Designing a minibinder against adenylate kinase from Nitrososphaerota

Target sequence: MIVVTGSPGTGKHSVSDVLSGMLGLPVLDINGIASGAGLAGPGGVDTDLLRGQVRGRDGIAVGHLAPYVVDDPEAAVILRRSPYELERVYGGRGYDRAKISENVAAEILGVVAYEALSRYGEAAVQVDSTGRTAQETAEAAGRCMDGAPGDEVDWLGMVHEAGDIGRFFA

Starting binder sequence: GSKKKELAKFVPEEVVEEILRRVRREKKVARAKIRRLRPDMSEEELEETIDLILRMLVAILFKEYEPDVDEEKIDEFFELVKEEIE

Binding was never measured, and every structure and outcome here is a computed prediction.

Is the interaction with the target likely to be reinforced by Ile53Lys in the starting binder, which serves as the first template?

Prediction: No, likely undermined severely. Ile53, on the binder's third helix, rests against the target's Ile165 and Phe169. With lysine, no reliable complex emerges, perhaps because a charge is costly to bury against these greasy side chains.

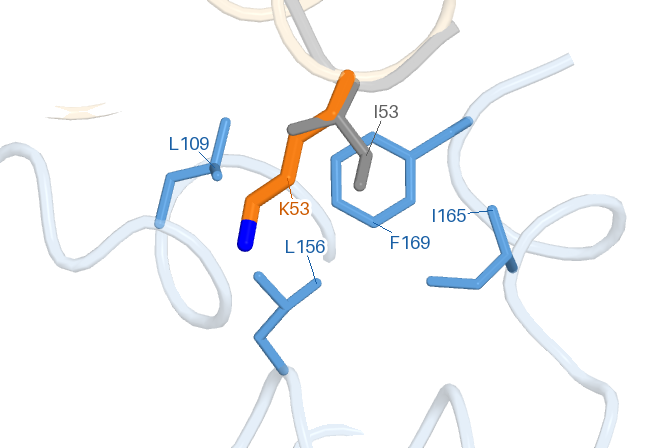
Ile53Lys overlaid on the template's pose, with the old side chain gray, the new one orange, and target residues including Ile165 and Phe169 blue. The close-ups each come from a single predicted structure, whose polar contacts are dashed; the discussion ignores those that don't recur across predictions.

How would binding shift if the template took on Arg38Leu and Ile53Tyr?

Prediction: It would likely weaken sharply. The binder's loop residue Arg38 lies against the target's His160, and Ile53 against its Ile165 and Phe169. The variant has no dependable pose. Tyrosine may be too bulky, but either mutation could be responsible.

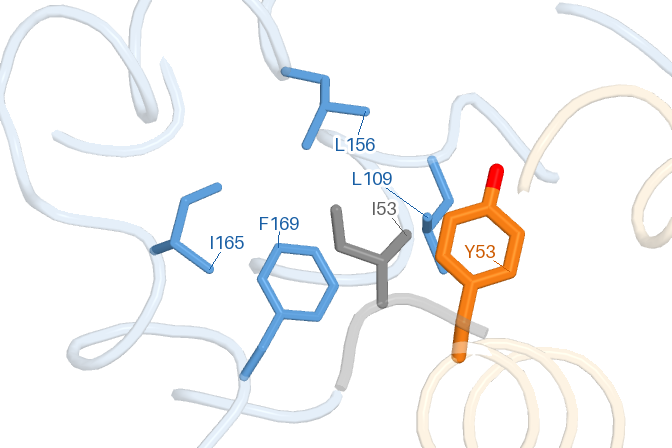
Ile53Tyr with target residues Leu109, Leu156, Ile165 and Phe169.

Is the Met56Gln variant a poorer binder than the template?

Prediction: Yes, probably much poorer. Met56, on the third helix, touches the target's Glu102, Ala105 and Phe169. Glutamine loses Glu102, keeps the others and hydrogen-bonds to the target's Phe168 backbone. That bond may not repay placing a polar amide against a largely nonpolar surface.

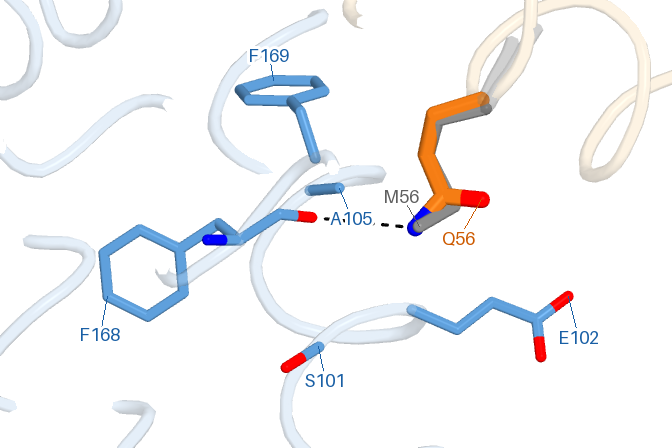
Met56Gln with target residues Glu102, Ala105, Phe168 and Phe169.

Claim: the Ile34Phe variant is a better binder than the template. Agree or disagree?

Prediction: Agree, it is expected to bind better. Ile34, on the second helix, touches only the target's His160. Phenylalanine also reaches its Leu156, and the ring's broader nonpolar contact plausibly explains the gain. This design becomes the template.

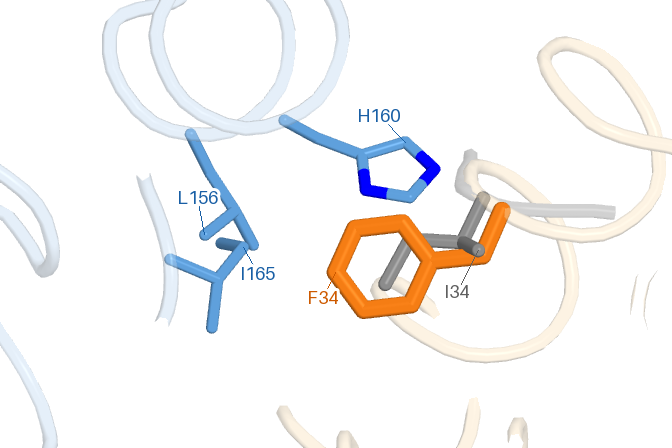
Ile34Phe with target residues Leu156, His160 and Ile165.

Is the interaction likely to be reinforced by Arg22Met with Phe34Thr?

Prediction: No, likely left as is. On the second helix, Arg22 touches the target's Tyr114 and forms a salt bridge with its Glu115, whereas methionine meets its Val111. Threonine loses the target's Leu156 but still touches His160 and adds a hydrogen bond to it. The binder's Arg21 picks up the Glu115 salt bridge, while its Leu37, Arg38 and Ile60 lose contact with the target's Glu161, His160 and Val111, respectively. Gains and losses may cancel, and the template stays.

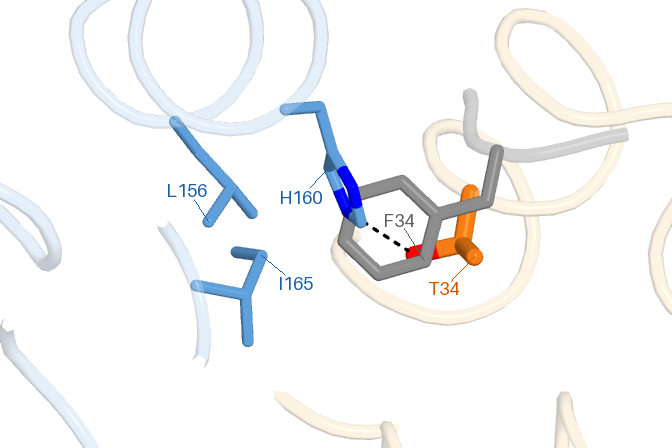
Phe34Thr with target residues Leu156, His160 and Ile165.

How would binding shift if the template took on Arg21Lys and Arg25Phe?

Prediction: It would probably strengthen. Both sit on the second helix. Arg21 hydrogen-bonds to the target's Tyr114, which lysine only grazes. Arg25 has no consistent contact in the template, whereas phenylalanine settles against Tyr114. The binder's Arg22 also gains a hydrogen bond to the target's Leu109 backbone, and its Glu18 no longer sits near the like-charged target residue Glu115. Pairing aromatic rings may help, though neither mutation is tested alone. Both enter the template.

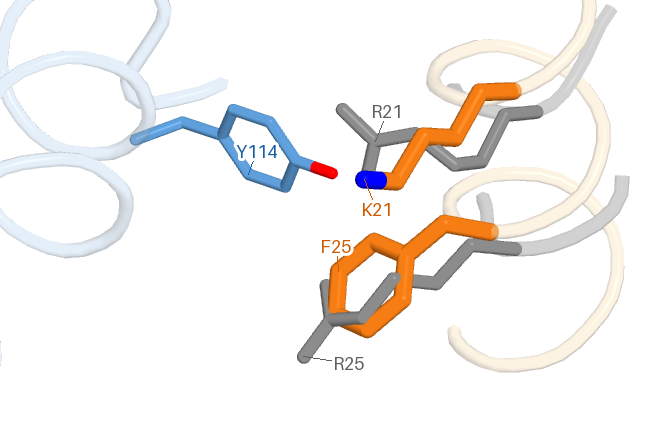
Arg21Lys and Arg25Phe with target residue Tyr114.

Is the variant with Lys21Met and Phe34Lys a poorer binder than the template?

Prediction: Yes, probably far poorer. Lys21 only brushes the target's Tyr114, while Phe34 covers its Leu156 and His160. The variant yields no trustworthy pose. A charge beside Leu156 is a plausible cause, but the mutations cannot be separated.

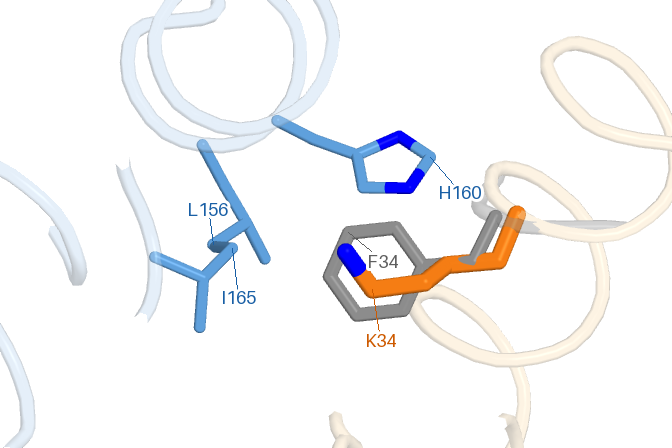
Phe34Lys with target residues Leu156, His160 and Ile165.

Claim: the Leu37Pro variant is a better binder than the template. Agree or disagree?

Prediction: Disagree; it is expected to bind worse. Leu37, late in the second helix, lies against the target's Gly157 and Glu161, and proline trades Gly157 for His160. The binder's Phe34 gains contact with the target's Ile165 and a backbone hydrogen bond to its His160, while the binder's Arg38 loses His160. Proline lacks the backbone NH that helices use, so it may distort this stretch.

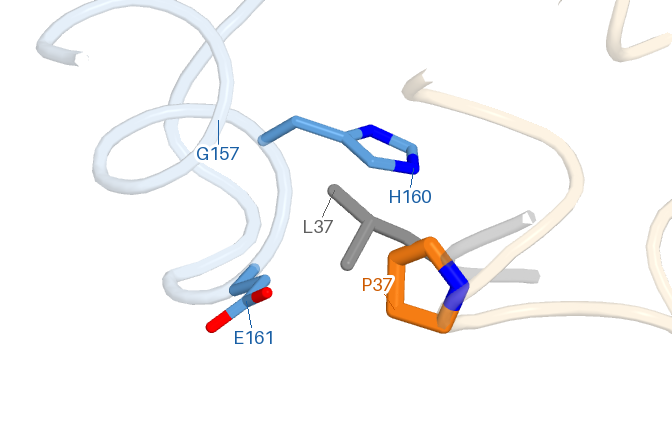
Leu37Pro with target residues Gly157, His160 and Glu161.

Is the interaction likely to be reinforced by Met56Trp?

Prediction: No, likely left as is. Tryptophan keeps methionine's contacts with the target's Glu102, Ala105 and Phe169, adds Ser101 and hydrogen-bonds to the Phe169 backbone. The binder's Lys33 also reaches the target's Gly157. There seems to be room for a large ring, but the added contacts bring no clear benefit, and Met56 stays.

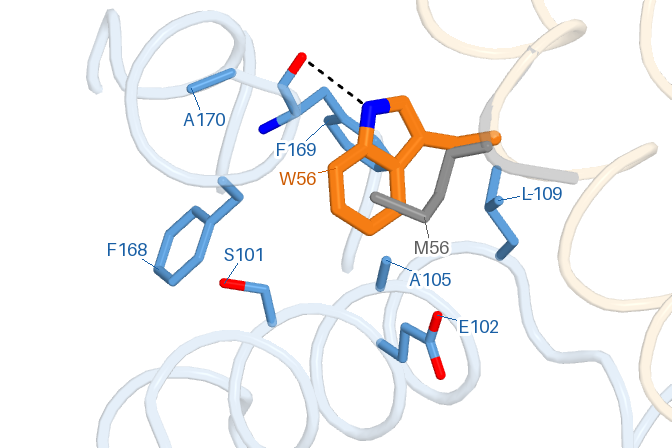
Met56Trp with target residues Ser101, Glu102, Ala105 and Phe169.

How would binding shift if the template took on Ile60Gly?

Prediction: It would likely weaken greatly. Ile60, on the third helix, nestles against the target's Ala105, Ala106 and Val111. With glycine, the model cannot place the binder reliably. Removing the side chain probably leaves this nonpolar patch unfilled and may also loosen the helix.

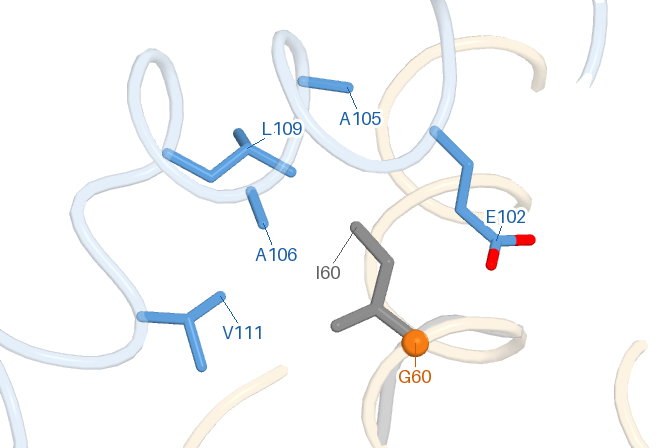
Ile60Gly overlaid on the template's pose, with target residues Ala105, Ala106 and Val111.

Is the Leu52Phe variant a poorer binder than the template?

Prediction: Yes, probably much poorer. Leu52, on the third helix, touches the target's Phe169. Phenylalanine keeps that contact and adds the target's Ile165 and Ala170, so the contacts do not explain the drop. The rigid ring may fit awkwardly.

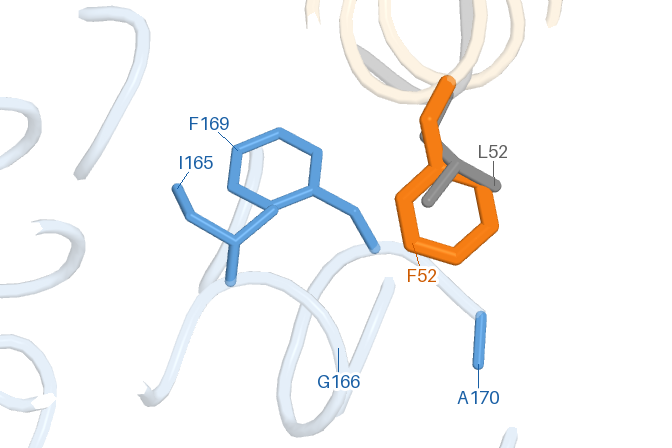
Leu52Phe with target residues Ile165, Phe169 and Ala170.

Claim: the Glu64Gln variant is a better binder than the template. Agree or disagree?

Prediction: Disagree; it is expected to be about equal. Either side chain only skims the target's Val111 from the third helix, so the charge here seems to matter little. The template keeps Glu64.

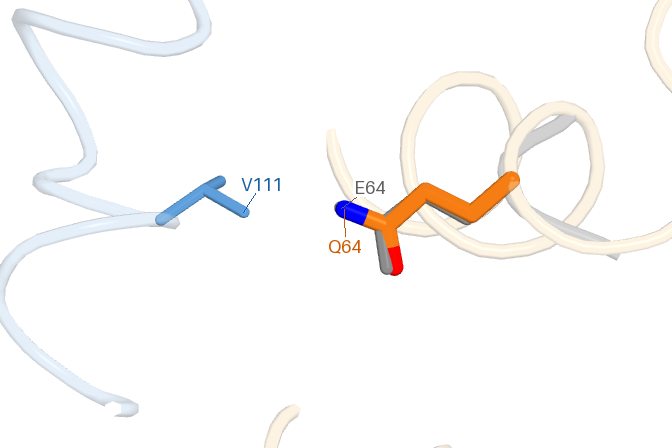
Glu64Gln with target residue Val111.

Is the interaction likely to be reinforced by Leu52Met?

Prediction: No, likely left as is. Methionine retains leucine's contact with the target's Phe169 and adds its Ala170. A flexible nonpolar chain may adapt where phenylalanine's ring cannot. Leu52 remains.

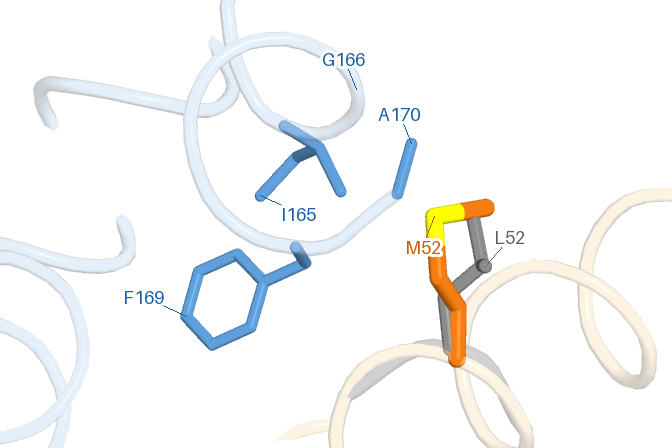
Leu52Met with target residues Phe169 and Ala170.

How would binding shift if the template took on Met56Lys?

Prediction: It would probably not shift. Like glutamine, lysine keeps the target's Ala105 and Phe169 and loses Glu102, so that loss alone cannot explain glutamine's result. Lysine's longer hydrocarbon stem may stand in for methionine while its charge stays exposed. Met56 is retained.

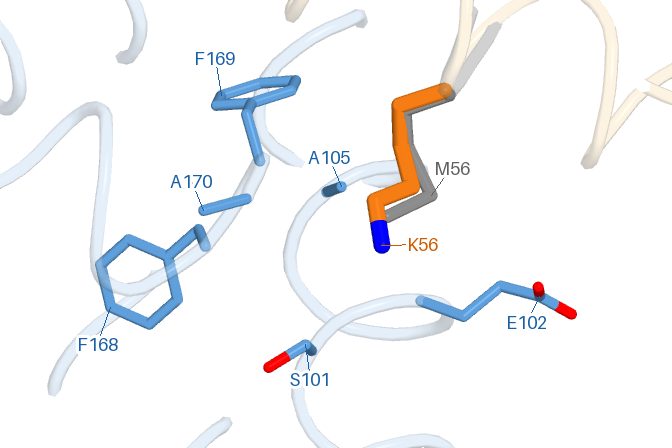
Met56Lys with target residues Glu102, Ala105 and Phe169.

Is the variant with Val11Leu and Ile53Val a poorer binder than the template?

Prediction: No, probably an equivalent binder. Neither side chain at binder loop position 11 engages the target consistently. In this template Ile53 touches only the target's Phe169, while valine also meets its Ile165, and the binder's Lys33 gains the target's Gly157. Valine preserves isoleucine's branched, nonpolar character, which may be what matters. Neither mutation is kept.

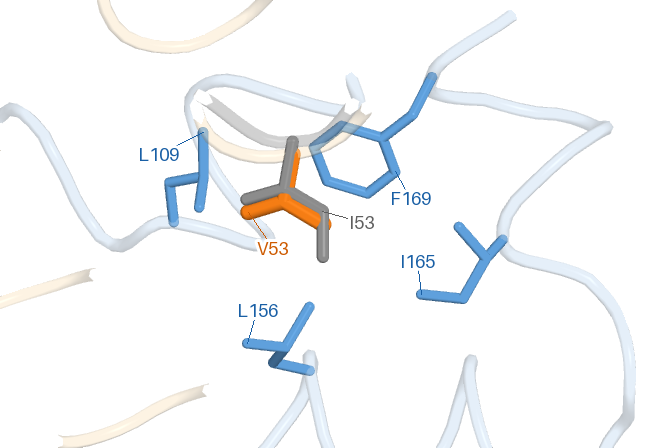
Ile53Val with target residues Ile165 and Phe169.

The best design overall carries Arg21Lys, Arg25Phe and Ile34Phe. It is predicted to bind better than the starting binder, with a confidently modelled interface.

Final binder sequence: GSKKKELAKFVPEEVVEEILKRVRFEKKVARAKFRRLRPDMSEEELEETIDLILRMLVAILFKEYEPDVDEEKIDEFFELVKEEIE

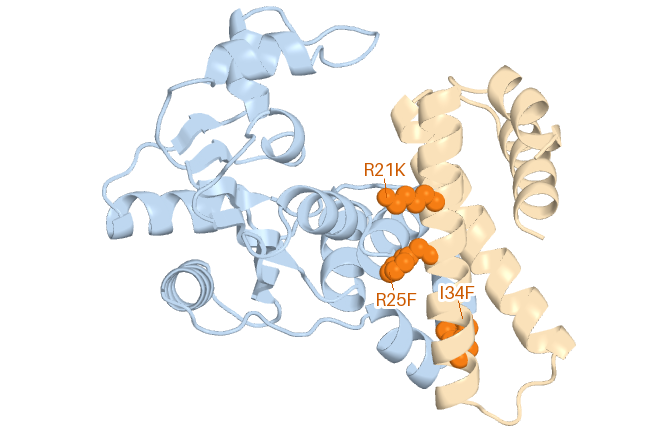
The final complex, with the target pale blue, the binder pale orange and the side chains that differ from the start as orange spheres.

The predictions favor nonpolar contacts from two binder helices. On the third helix, they favor isoleucine at 60 against the target's Ala105, Ala106 and Val111, isoleucine or valine at 53, and leucine or methionine at 52, the last two positions facing its Phe169. Position 56 accepts methionine, tryptophan or lysine. On the second helix, they favor Phe34 over the target's Leu156 and His160, leucine at 37, and Phe25 beside its Tyr114, as tested together with Lys21. The binder's Lys33 and Lys63 add salt bridges to the target's Asp154 and Glu102, though neither was varied.

The predictions argue against lysine at 53, glutamine at 56, glycine at 60, phenylalanine at 52 and proline at 37. Tyrosine at 53 and lysine at 34 are suspect, but appear only in paired mutations. Added contacts alone do not reliably improve predicted binding.